The target was a bacterial HNH endonuclease. Its site consisted mainly of an arginine-rich helix near the N-terminus and the loops around it, and the binder was an antibody Fv.

Target sequence: MEAALQRRVWRRADGRCEYCHLPQAGSQAAFEIDHIVARHHHGRTVPGNLALSCAVCNGYKGPNLTGRDPRSGKITPLFHPRRHKWSYHFRYEGGTRIGRTVIGRTTVGVLRINHP

Starting antibody: VH: QVQLLESGGKLVKPGGSLRLSCAASGFTTPGLFMIWIRQAPGKGLEWISYIFVYQDLTIYADSLMGRFTISRDNAKNSLYLQMNSLRTEDTAVYYCAREDGKKDDETDEYEYEVHWGQGTLVTVSS VL: DIVMTQSPLSLPVTPGEPASISCRSSQSLVDDDGDTYLEWYLQKPGQSPQLLIYLASKRYSGVPDRFSGSGSGTDFTLKISRVEAEDAGVYYCMQDYADPNTFGGGTKVEIK

In silico complex, binder last:
């Protein structure tokens, strides 16, 4: 990945995981730029398909684009950092991220966002 | 108040070496990227090199790779430029710059932040 | 390397009049998402450069609205709607699309 593109992604993310908002500055593990749609699924290496991710979110997300809503059991899209607004789907309760929507709840569960 | 302060610029003879420093103060984070840019007297701006703060990734202008080395001390929040085999055409003011991201959680609007130091003069002359 | 060509090299301007500065890149600065990675800087006499415009058209924080950027692809323009004495200096375009980042040669704006 070209360094100029990496710089754009890091700058856009404000140095934070774009799924859980954990700052890199507060973390021991290096964050990674991950493909929202995996390259295995023909995801392009372009700003619109890239997100900065902490190790936990990156690991649990893997190639997944959907999960099950814990309330309804329905197959639901995961939060998409380029297409969705974070504050619409999540809120803080202290240090805990709470899913406000079907997408938010599914994403918290699949990515284990509140994992210590 | 945030500040970048370059130091180490002085008169050196061709073939000599010099290390420049850039100290960051007043910032609450180490930043995302730090950069060296230079400007020869009466000339335009020339990008030299940058380093990712969290990735230890360095990129150089092709014409300067091999003579100059960028480095960073994460504990001191300081940037360095080691310059070797100096030539008269390396005479310039050397600027340090720092790029940060800024994003509003409410609006999702991205706001680009960049800070420049005041520069330090390197003169290469016999 | 992406070559950035500015014109004019020097631009004398009467206070209160508009000014227009052109920049051309040797290749497109537009990525696959449609963003244009072009920046404008002003270097006032005796000062370090300051950012005016990023992403071709977005004003940097604290920059007066008399400054505007436009263009896409390879042709870009910085406009100052009413030049003030404090606008004197050298204006640079810079591409942030590819490594190495490259600057235009500069346009010196002088107040007459």
């Amino acid at each position: 990945m070209e360094a100029a593109l990496q710089r754009r992604v890091w700058r856009r993310a404000d140095g934070r995981c774009e799924y859980c908002h954990l700052p890199q500055a507060g973390s021991q593990a290096a964050f990674e730029i991950d493909h929202i749609v995996a390259r295995h699924h023909h995801g392009r290496t372009v700003p619109g398909n890239l997100a900065l991710s902490c190790a936990v979110c990156n690991g649990y997300k893997g190639p997944n684009l959907t999960g099950r809503d814990p309330r309804s059991g329905k197959i639901t899209p995961l939060f998409h950092p380029r297409r969705h607004k974070w504050s619409y789907h999540f809120r803080y309760e202290g240090g805990t991220r709470i899913g406000r929507t079907v997408i938010g709840r599914t994403t918290v569960g699949v990515l284990r966002i509140n994992h210590p | 108040q945030v500040q970048l302060l370059e130091s180490g610029g002085k008169l050196v003879k061709p073939g000599g070496s010099l290390r420049l420093s850039c100290a960051a103060s007043g910032f609450t984070t180490p930043g995302l990227f730090m950069i060296w840019i230079r400007q020869a007297p009466g000339k335009g701006l020339e990008w030299i090199s940058y380093i990712f703060v969290y990735q230890d990734l360095t990129i150089y202008a092709d014409s300067l790779m091999g003579r100059f080395t960028i480095s960073r001390d994460n504990a001191k929040n300081s940037l360095y430029l080691q310059m070797n085999s100096l030539r008269t055409e390396d005479t310039a003011v050397y600027y340090c710059a720092r790029e940060d991201g800024k994003k509003d959680d409410e609006t999702d609007e991205y706001e680009y932040e960049v800070h420049w130091g005041q520069g330090t003069l390197v003169t290469v002359s016999s | 390397d992406i070559v950035m060509t500015q014109s004019p090299l020097s631009l004398p301007v009467t206070p209160g009049e508009p000014a227009s500065i052109s920049c051309r890149s040797s290749q497109s600065l537009v990525d696959d998402d449609g963003d244009t990675y072009l920046e404008w800087y002003l270097q006032k006499p005796g000062q370090s450069p300051q950012l005016l415009i990023y992403l071709a058209s977005k004003r940097y924080s604290g920059v007066p609205d008399r400054f505007s950027g436009s263009g896409s692809g390879t042709d870009f323009t910085l406009k100052i709607s009413r030049v003030e004495a404090e606008d004197a200096g050298v204006y640079y375009c810079m591409q942030d699309y590819a490594d190495p980042n490259t600057f235009g040669g500069g346009t010196k704006v002088e107040i007459k």

Residues prefixed H: or L: belong to the antibody's heavy or light chain, each numbered sequentially, and unprefixed residues belong to the target. All structures and binding changes described here came from computation, and none was measured.

## Design 1: H:D108T

Swapping in H:D108T left the antibody a weaker predicted binder than the starting design. In CDR-H3, the aspartate had rested against K85, whereas threonine only grazed R82. H:F52 also lost its hold on Q6 and R7. An acidic residue may have been better suited to these basic surroundings.

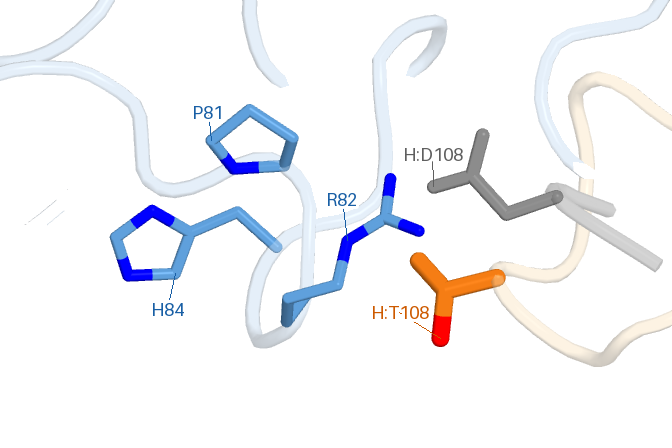
H:D108T near P81, R82 and H84, with the old binder laid onto the new pose; the old side chain is gray, the new one orange and target residues blue. Here and below, any dashes link polar atoms that lie close in one sampled model; the description keeps to bonds found in a majority of the models.

## Design 2: H:T29K

Predicted binding rose with H:T29K. The CDR-H1 threonine had made no steady contact, but lysine formed a salt bridge with D14, while neighbouring H:P30 settled against A25. The longer, positive side chain probably helped by reaching an acidic spot on a largely basic surface. This became the best design so far.

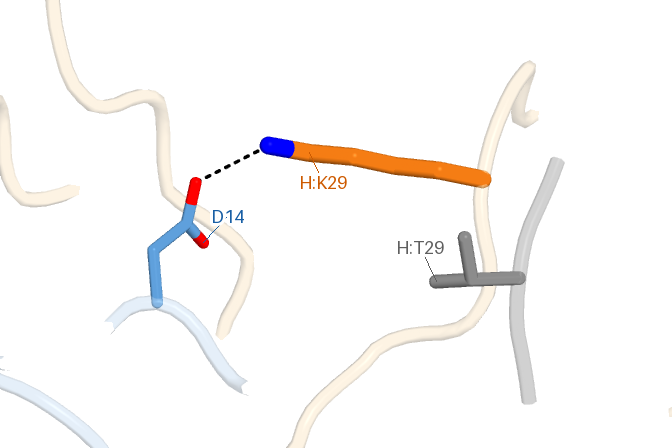
H:T29K beside D14.

## Design 3: H:F33Y/H:F52M/H:G101T

Modelled affinity after H:F33Y/H:F52M/H:G101T stood below that of the best design so far. Tyrosine at H:33 still packed against R7 and added a hydrogen bond to its backbone, and threonine at H:101 engaged R11 and D14. Methionine at H:52, however, lay against A3 and Q6, where phenylalanine had covered Q6, R7 and W10. Losing that ring may have been costly, although this design could not separate the three effects.

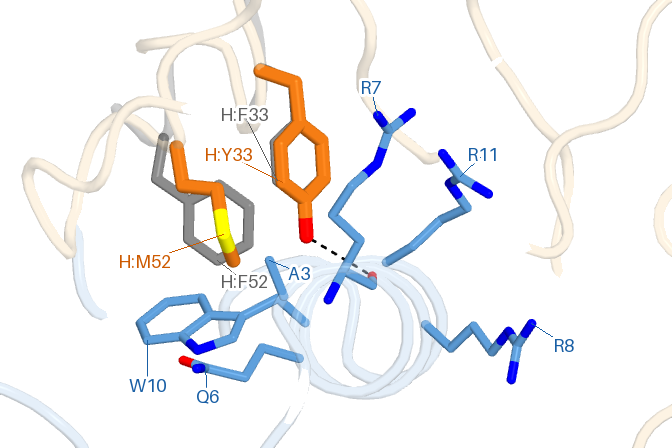
H:F33Y and H:F52M among A3, Q6, R7, R8, W10 and R11.

## Design 4: H:G101T

Incorporating H:G101T alone boosted predicted affinity. The CDR-H3 glycine had scarcely reached D14; threonine hydrogen-bonded to it and packed against R11, as suits a small side chain bearing both a hydroxyl and a methyl group. The gain came even though H:K29 lost its salt bridge, and it suggested that the setback in design 3 lay with the other substitutions. H:G101T was carried forward alongside H:T29K.

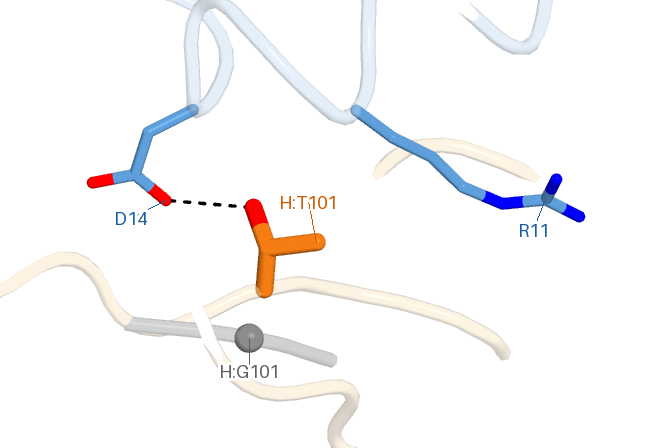
H:G101T with R11 and D14.

## Design 5: L:Y97F

Between the best design so far and the L:Y97F variant, neither was the better predicted binder. This CDR-L3 residue hydrogen-bonded to R8 through its backbone both before and after, so the tyrosine hydroxyl appeared dispensable. The substitution was not adopted.

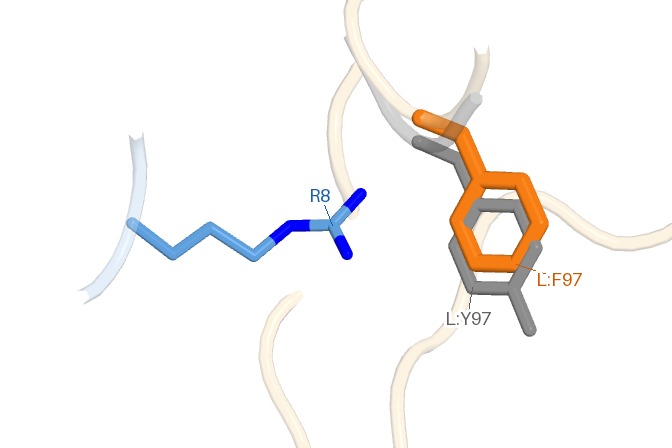
L:Y97F beside R8.

## Design 6: H:L32I

Swapping in H:L32I made for a much weaker predicted binder. The CDR-H1 leucine had packed against W10, but isoleucine met D14 instead, and the light chain lost a salt bridge and a hydrogen bond to R8. The two side chains are equally large, so branching closer to the backbone probably spoiled the fit against the tryptophan.

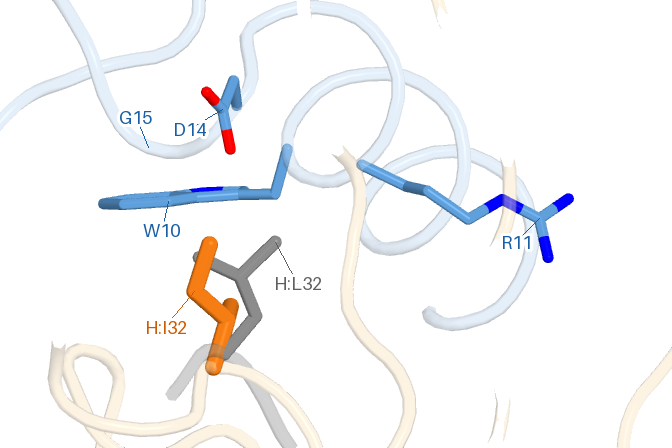
H:L32I near W10, R11, D14 and G15.

## Design 7: H:F33D

Predicted binding dropped sharply with H:F33D. The CDR-H1 phenylalanine had lain against R7, W10 and R11, and with aspartate the complex could not be modelled reliably. Despite the nearby arginines, a short acid was apparently no replacement for a broad ring that could pack against their flat ends and aliphatic stems.

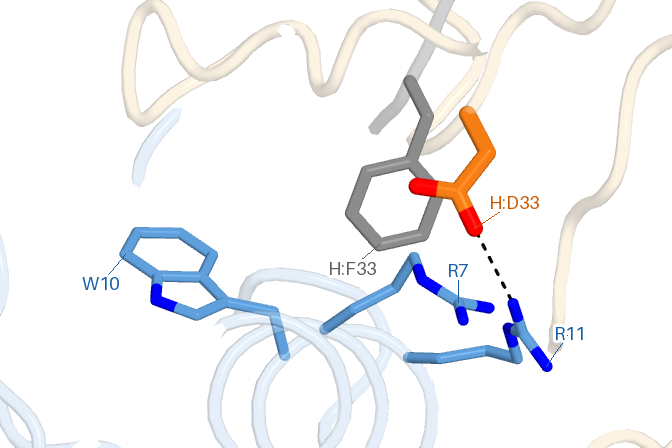
H:F33D with R7, W10 and R11.

## Design 8: H:L32A

Modelled affinity after H:L32A stood far below that of the best design so far. Alanine gave up leucine's contact with W10 and made no lasting one of its own, while H:F52 came away from Q6 and R7. New polar contacts elsewhere did not compensate. Together with design 6, this suggested that W10 called for both the reach and the shape of leucine.

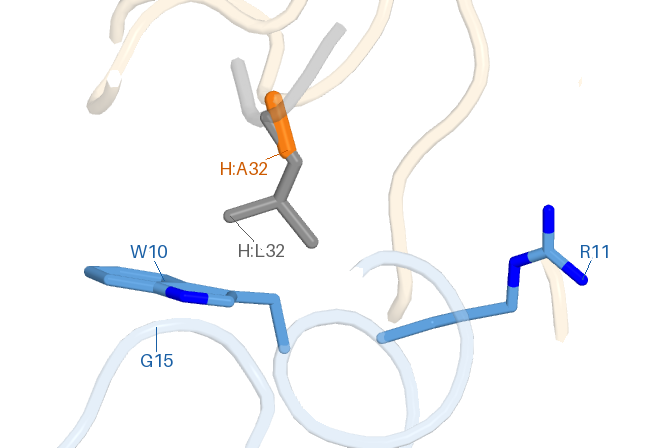
H:L32A near W10, R11 and G15.

## Design 9: H:Y50W

Incorporating H:Y50W left predicted affinity essentially unaltered. The CDR-H2 tyrosine had both packed against R7 and hydrogen-bonded to it, whereas tryptophan kept only the packing. An aromatic face against the arginine seemed sufficient, but tyrosine stayed in place.

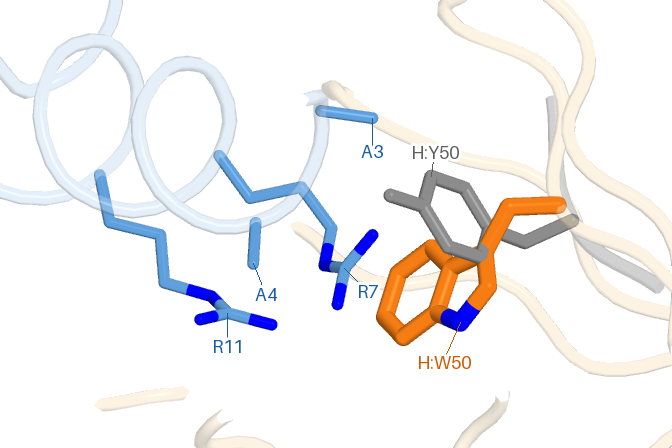
H:Y50W near A3, A4, R7 and R11.

## Design 10: H:L32G/H:Y50H/H:E106R

Of the best design so far and the H:L32G/H:Y50H/H:E106R variant, the former was by far the better predicted binder. The original residues had packed against W10, engaged R7 and made a backbone hydrogen bond to K85, respectively; the variant gave no dependable binding arrangement. Removing the leucine was a likely cause, given designs 6 and 8, but a smaller ring at H:50 or a positive charge near K85 could also have contributed.

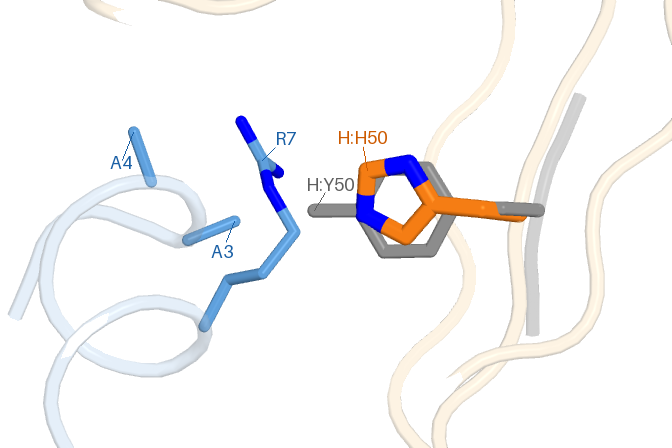
H:Y50H near A3, A4 and R7.

## Design 11: H:F33I/H:F52Y/L:Y37H

Swapping in H:F33I/H:F52Y/L:Y37H left a far weaker predicted binder. The two phenylalanines had together covered Q6, R7, W10 and R11, and L:Y37 in CDR-L1 had rested on R8. The variant's placement was too uncertain to assign new contacts. Altering three rings along the helix at once may have disrupted the fit, but none could be singled out.

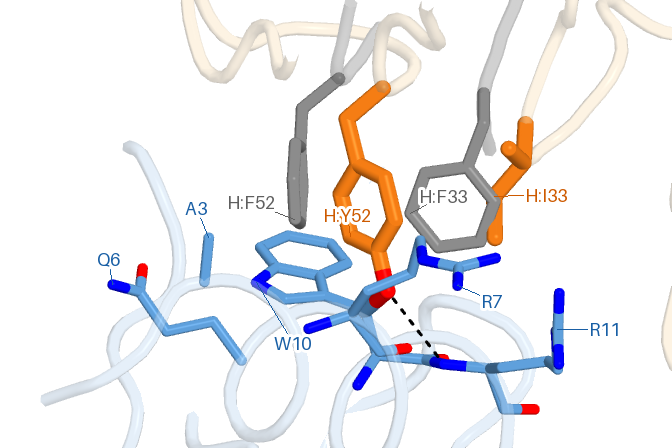
H:F52Y and H:F33I among A3, Q6, R7, W10 and R11.

## Design 12: H:G31A/H:Q55G/H:Y112L

Predicted binding fell steeply with H:G31A/H:Q55G/H:Y112L. Position H:31 made no steady contact in either form. Glycine at H:55 gave up glutamine's packing against W10, and leucine at H:112 lost tyrosine's packing and hydrogen bond with R11. Both H:F33 and H:F52 also shed contacts, so the substitutions together seemed to loosen the grip on the helix.

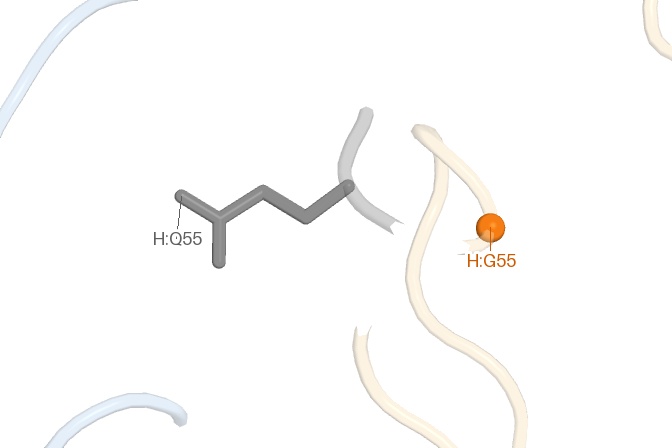
H:Q55G, with the old binder laid onto the new pose and no target residue close enough to be drawn.

## Design 13: H:Y110V/L:Y97F/L:N101L

Modelled affinity after H:Y110V/L:Y97F/L:N101L stood above that of the best design so far. Valine in CDR-H3 only brushed R11 and R12, against which tyrosine had packed. In CDR-L3, L:F97 kept the backbone hydrogen bond to R8, and leucine at L:101 was as marginal to R7 as asparagine had been. Elsewhere, H:F52 reached A3 and the backbone hydrogen bond of L:D96 moved from R8 to R7.

These contacts did not clearly explain the gain. Since L:Y97F alone had been neutral, it probably came from one of the other substitutions or from the combination. All three were carried forward.

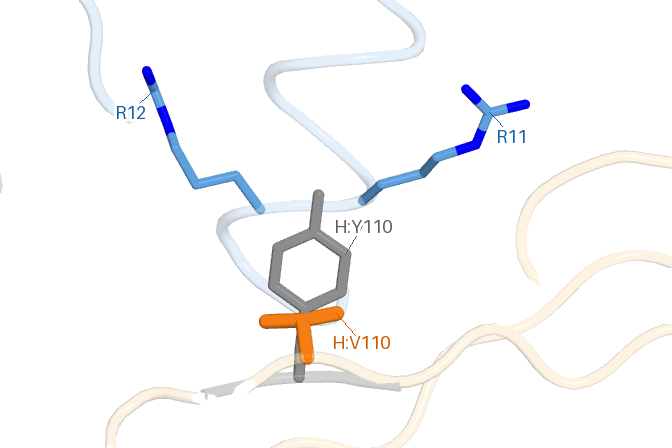
H:Y110V near R11 and R12.

## Design 14: H:Y50E

Incorporating H:Y50E reduced predicted affinity. Glutamate formed a salt bridge with R7 in place of tyrosine's packing and hydrogen bond, while H:L32 lost contact with R11 and H:F52 with W10. Given that tryptophan had been tolerated here, aromatic packing seemed to matter more than charge pairing.

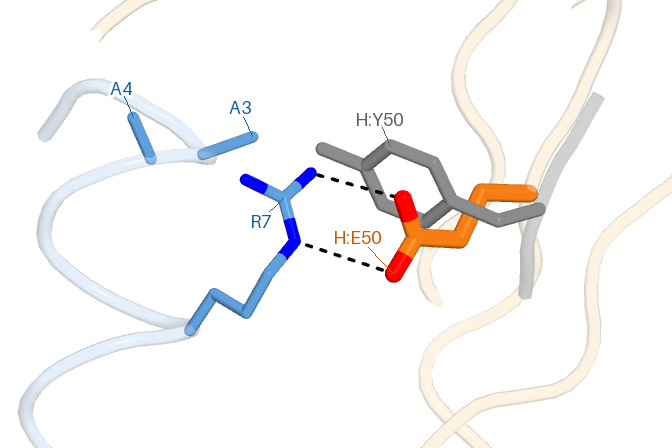
H:Y50E near A3, A4 and R7.

## Design 15: H:Y54R/H:D105N/L:Y37F

Of the best design so far and the H:Y54R/H:D105N/L:Y37F variant, the variant was much the poorer predicted binder. Arginine at H:54 in CDR-H2 kept contact with W10 but traded Q24 and A25 for A30 and a hydrogen bond to the F31 backbone. Asparagine at H:105 lost the salt bridge to R16 and merely skimmed H21 and S87, while L:F37 still packed against R8. Adding a positive charge and removing a negative one plausibly suited this basic site badly, though neither was tested alone.

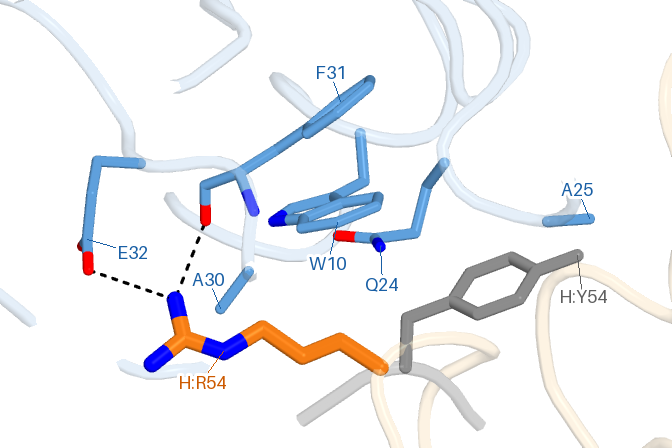
H:Y54R among W10, Q24, A25, A30, F31 and E32.

## Design 16: L:D31N

Swapping in L:D31N left an about equally good predicted binder. In CDR-L1, asparagine preserved the packing against R8 and replaced aspartate's salt bridge with a hydrogen bond. A neutral polar partner apparently served this arginine as well as a charged one, and the substitution was not retained.

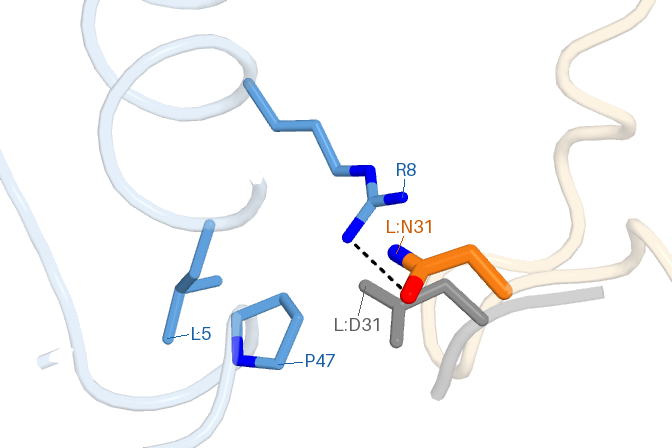
L:D31N near L5, R8 and P47.

## What the target favored

The best design overall was design 13, which carried H:T29K/H:G101T/H:Y110V/L:Y97F/L:N101L. It was predicted to bind far better than the starting antibody, with a confidently modelled interface.

Final antibody: VH: QVQLLESGGKLVKPGGSLRLSCAASGFTKPGLFMIWIRQAPGKGLEWISYIFVYQDLTIYADSLMGRFTISRDNAKNSLYLQMNSLRTEDTAVYYCAREDTKKDDETDEVEYEVHWGQGTLVTVSS VL: DIVMTQSPLSLPVTPGEPASISCRSSQSLVDDDGDTYLEWYLQKPGQSPQLLIYLASKRYSGVPDRFSGSGSGTDFTLKISRVEAEDAGVYYCMQDFADPLTFGGGTKVEIK

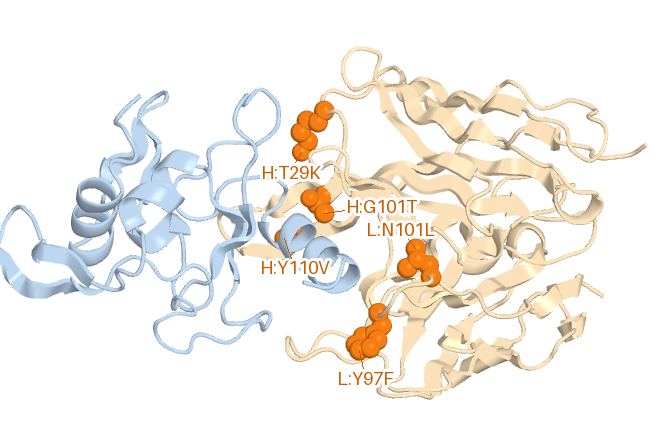
The whole final complex, with the target pale blue, the binder pale orange and the side chains that differ from the start as orange spheres.

Above all, the predictions favored close packing around R7, W10 and R11. That meant leucine at H:32, phenylalanine at H:33 and a large aromatic ring, tyrosine or tryptophan, at H:50. H:F52, H:Y54, H:Q55 and H:Y112 completed this surface, although they were only ever changed in groups.

Around that core, the predictions favored threonine at H:101 to span R11 and D14, and lysine at H:29, although its salt bridge did not persist. Acidic partners remained for the basic residues: H:E99 and L:D96 for R11, L:D99 for R7 and H:D105 for R16. Aspartate was also preferred to threonine at H:108. There was more latitude at L:31 and L:97, and H:110 did not need its ring in the final combination.

The changes to avoid were shortening or rebranching H:L32 and trading the rings at H:33 or H:50 for acids. Rich as the site was in arginine, the predictions favored charge pairing only as a complement to well-fitted packing against the helix.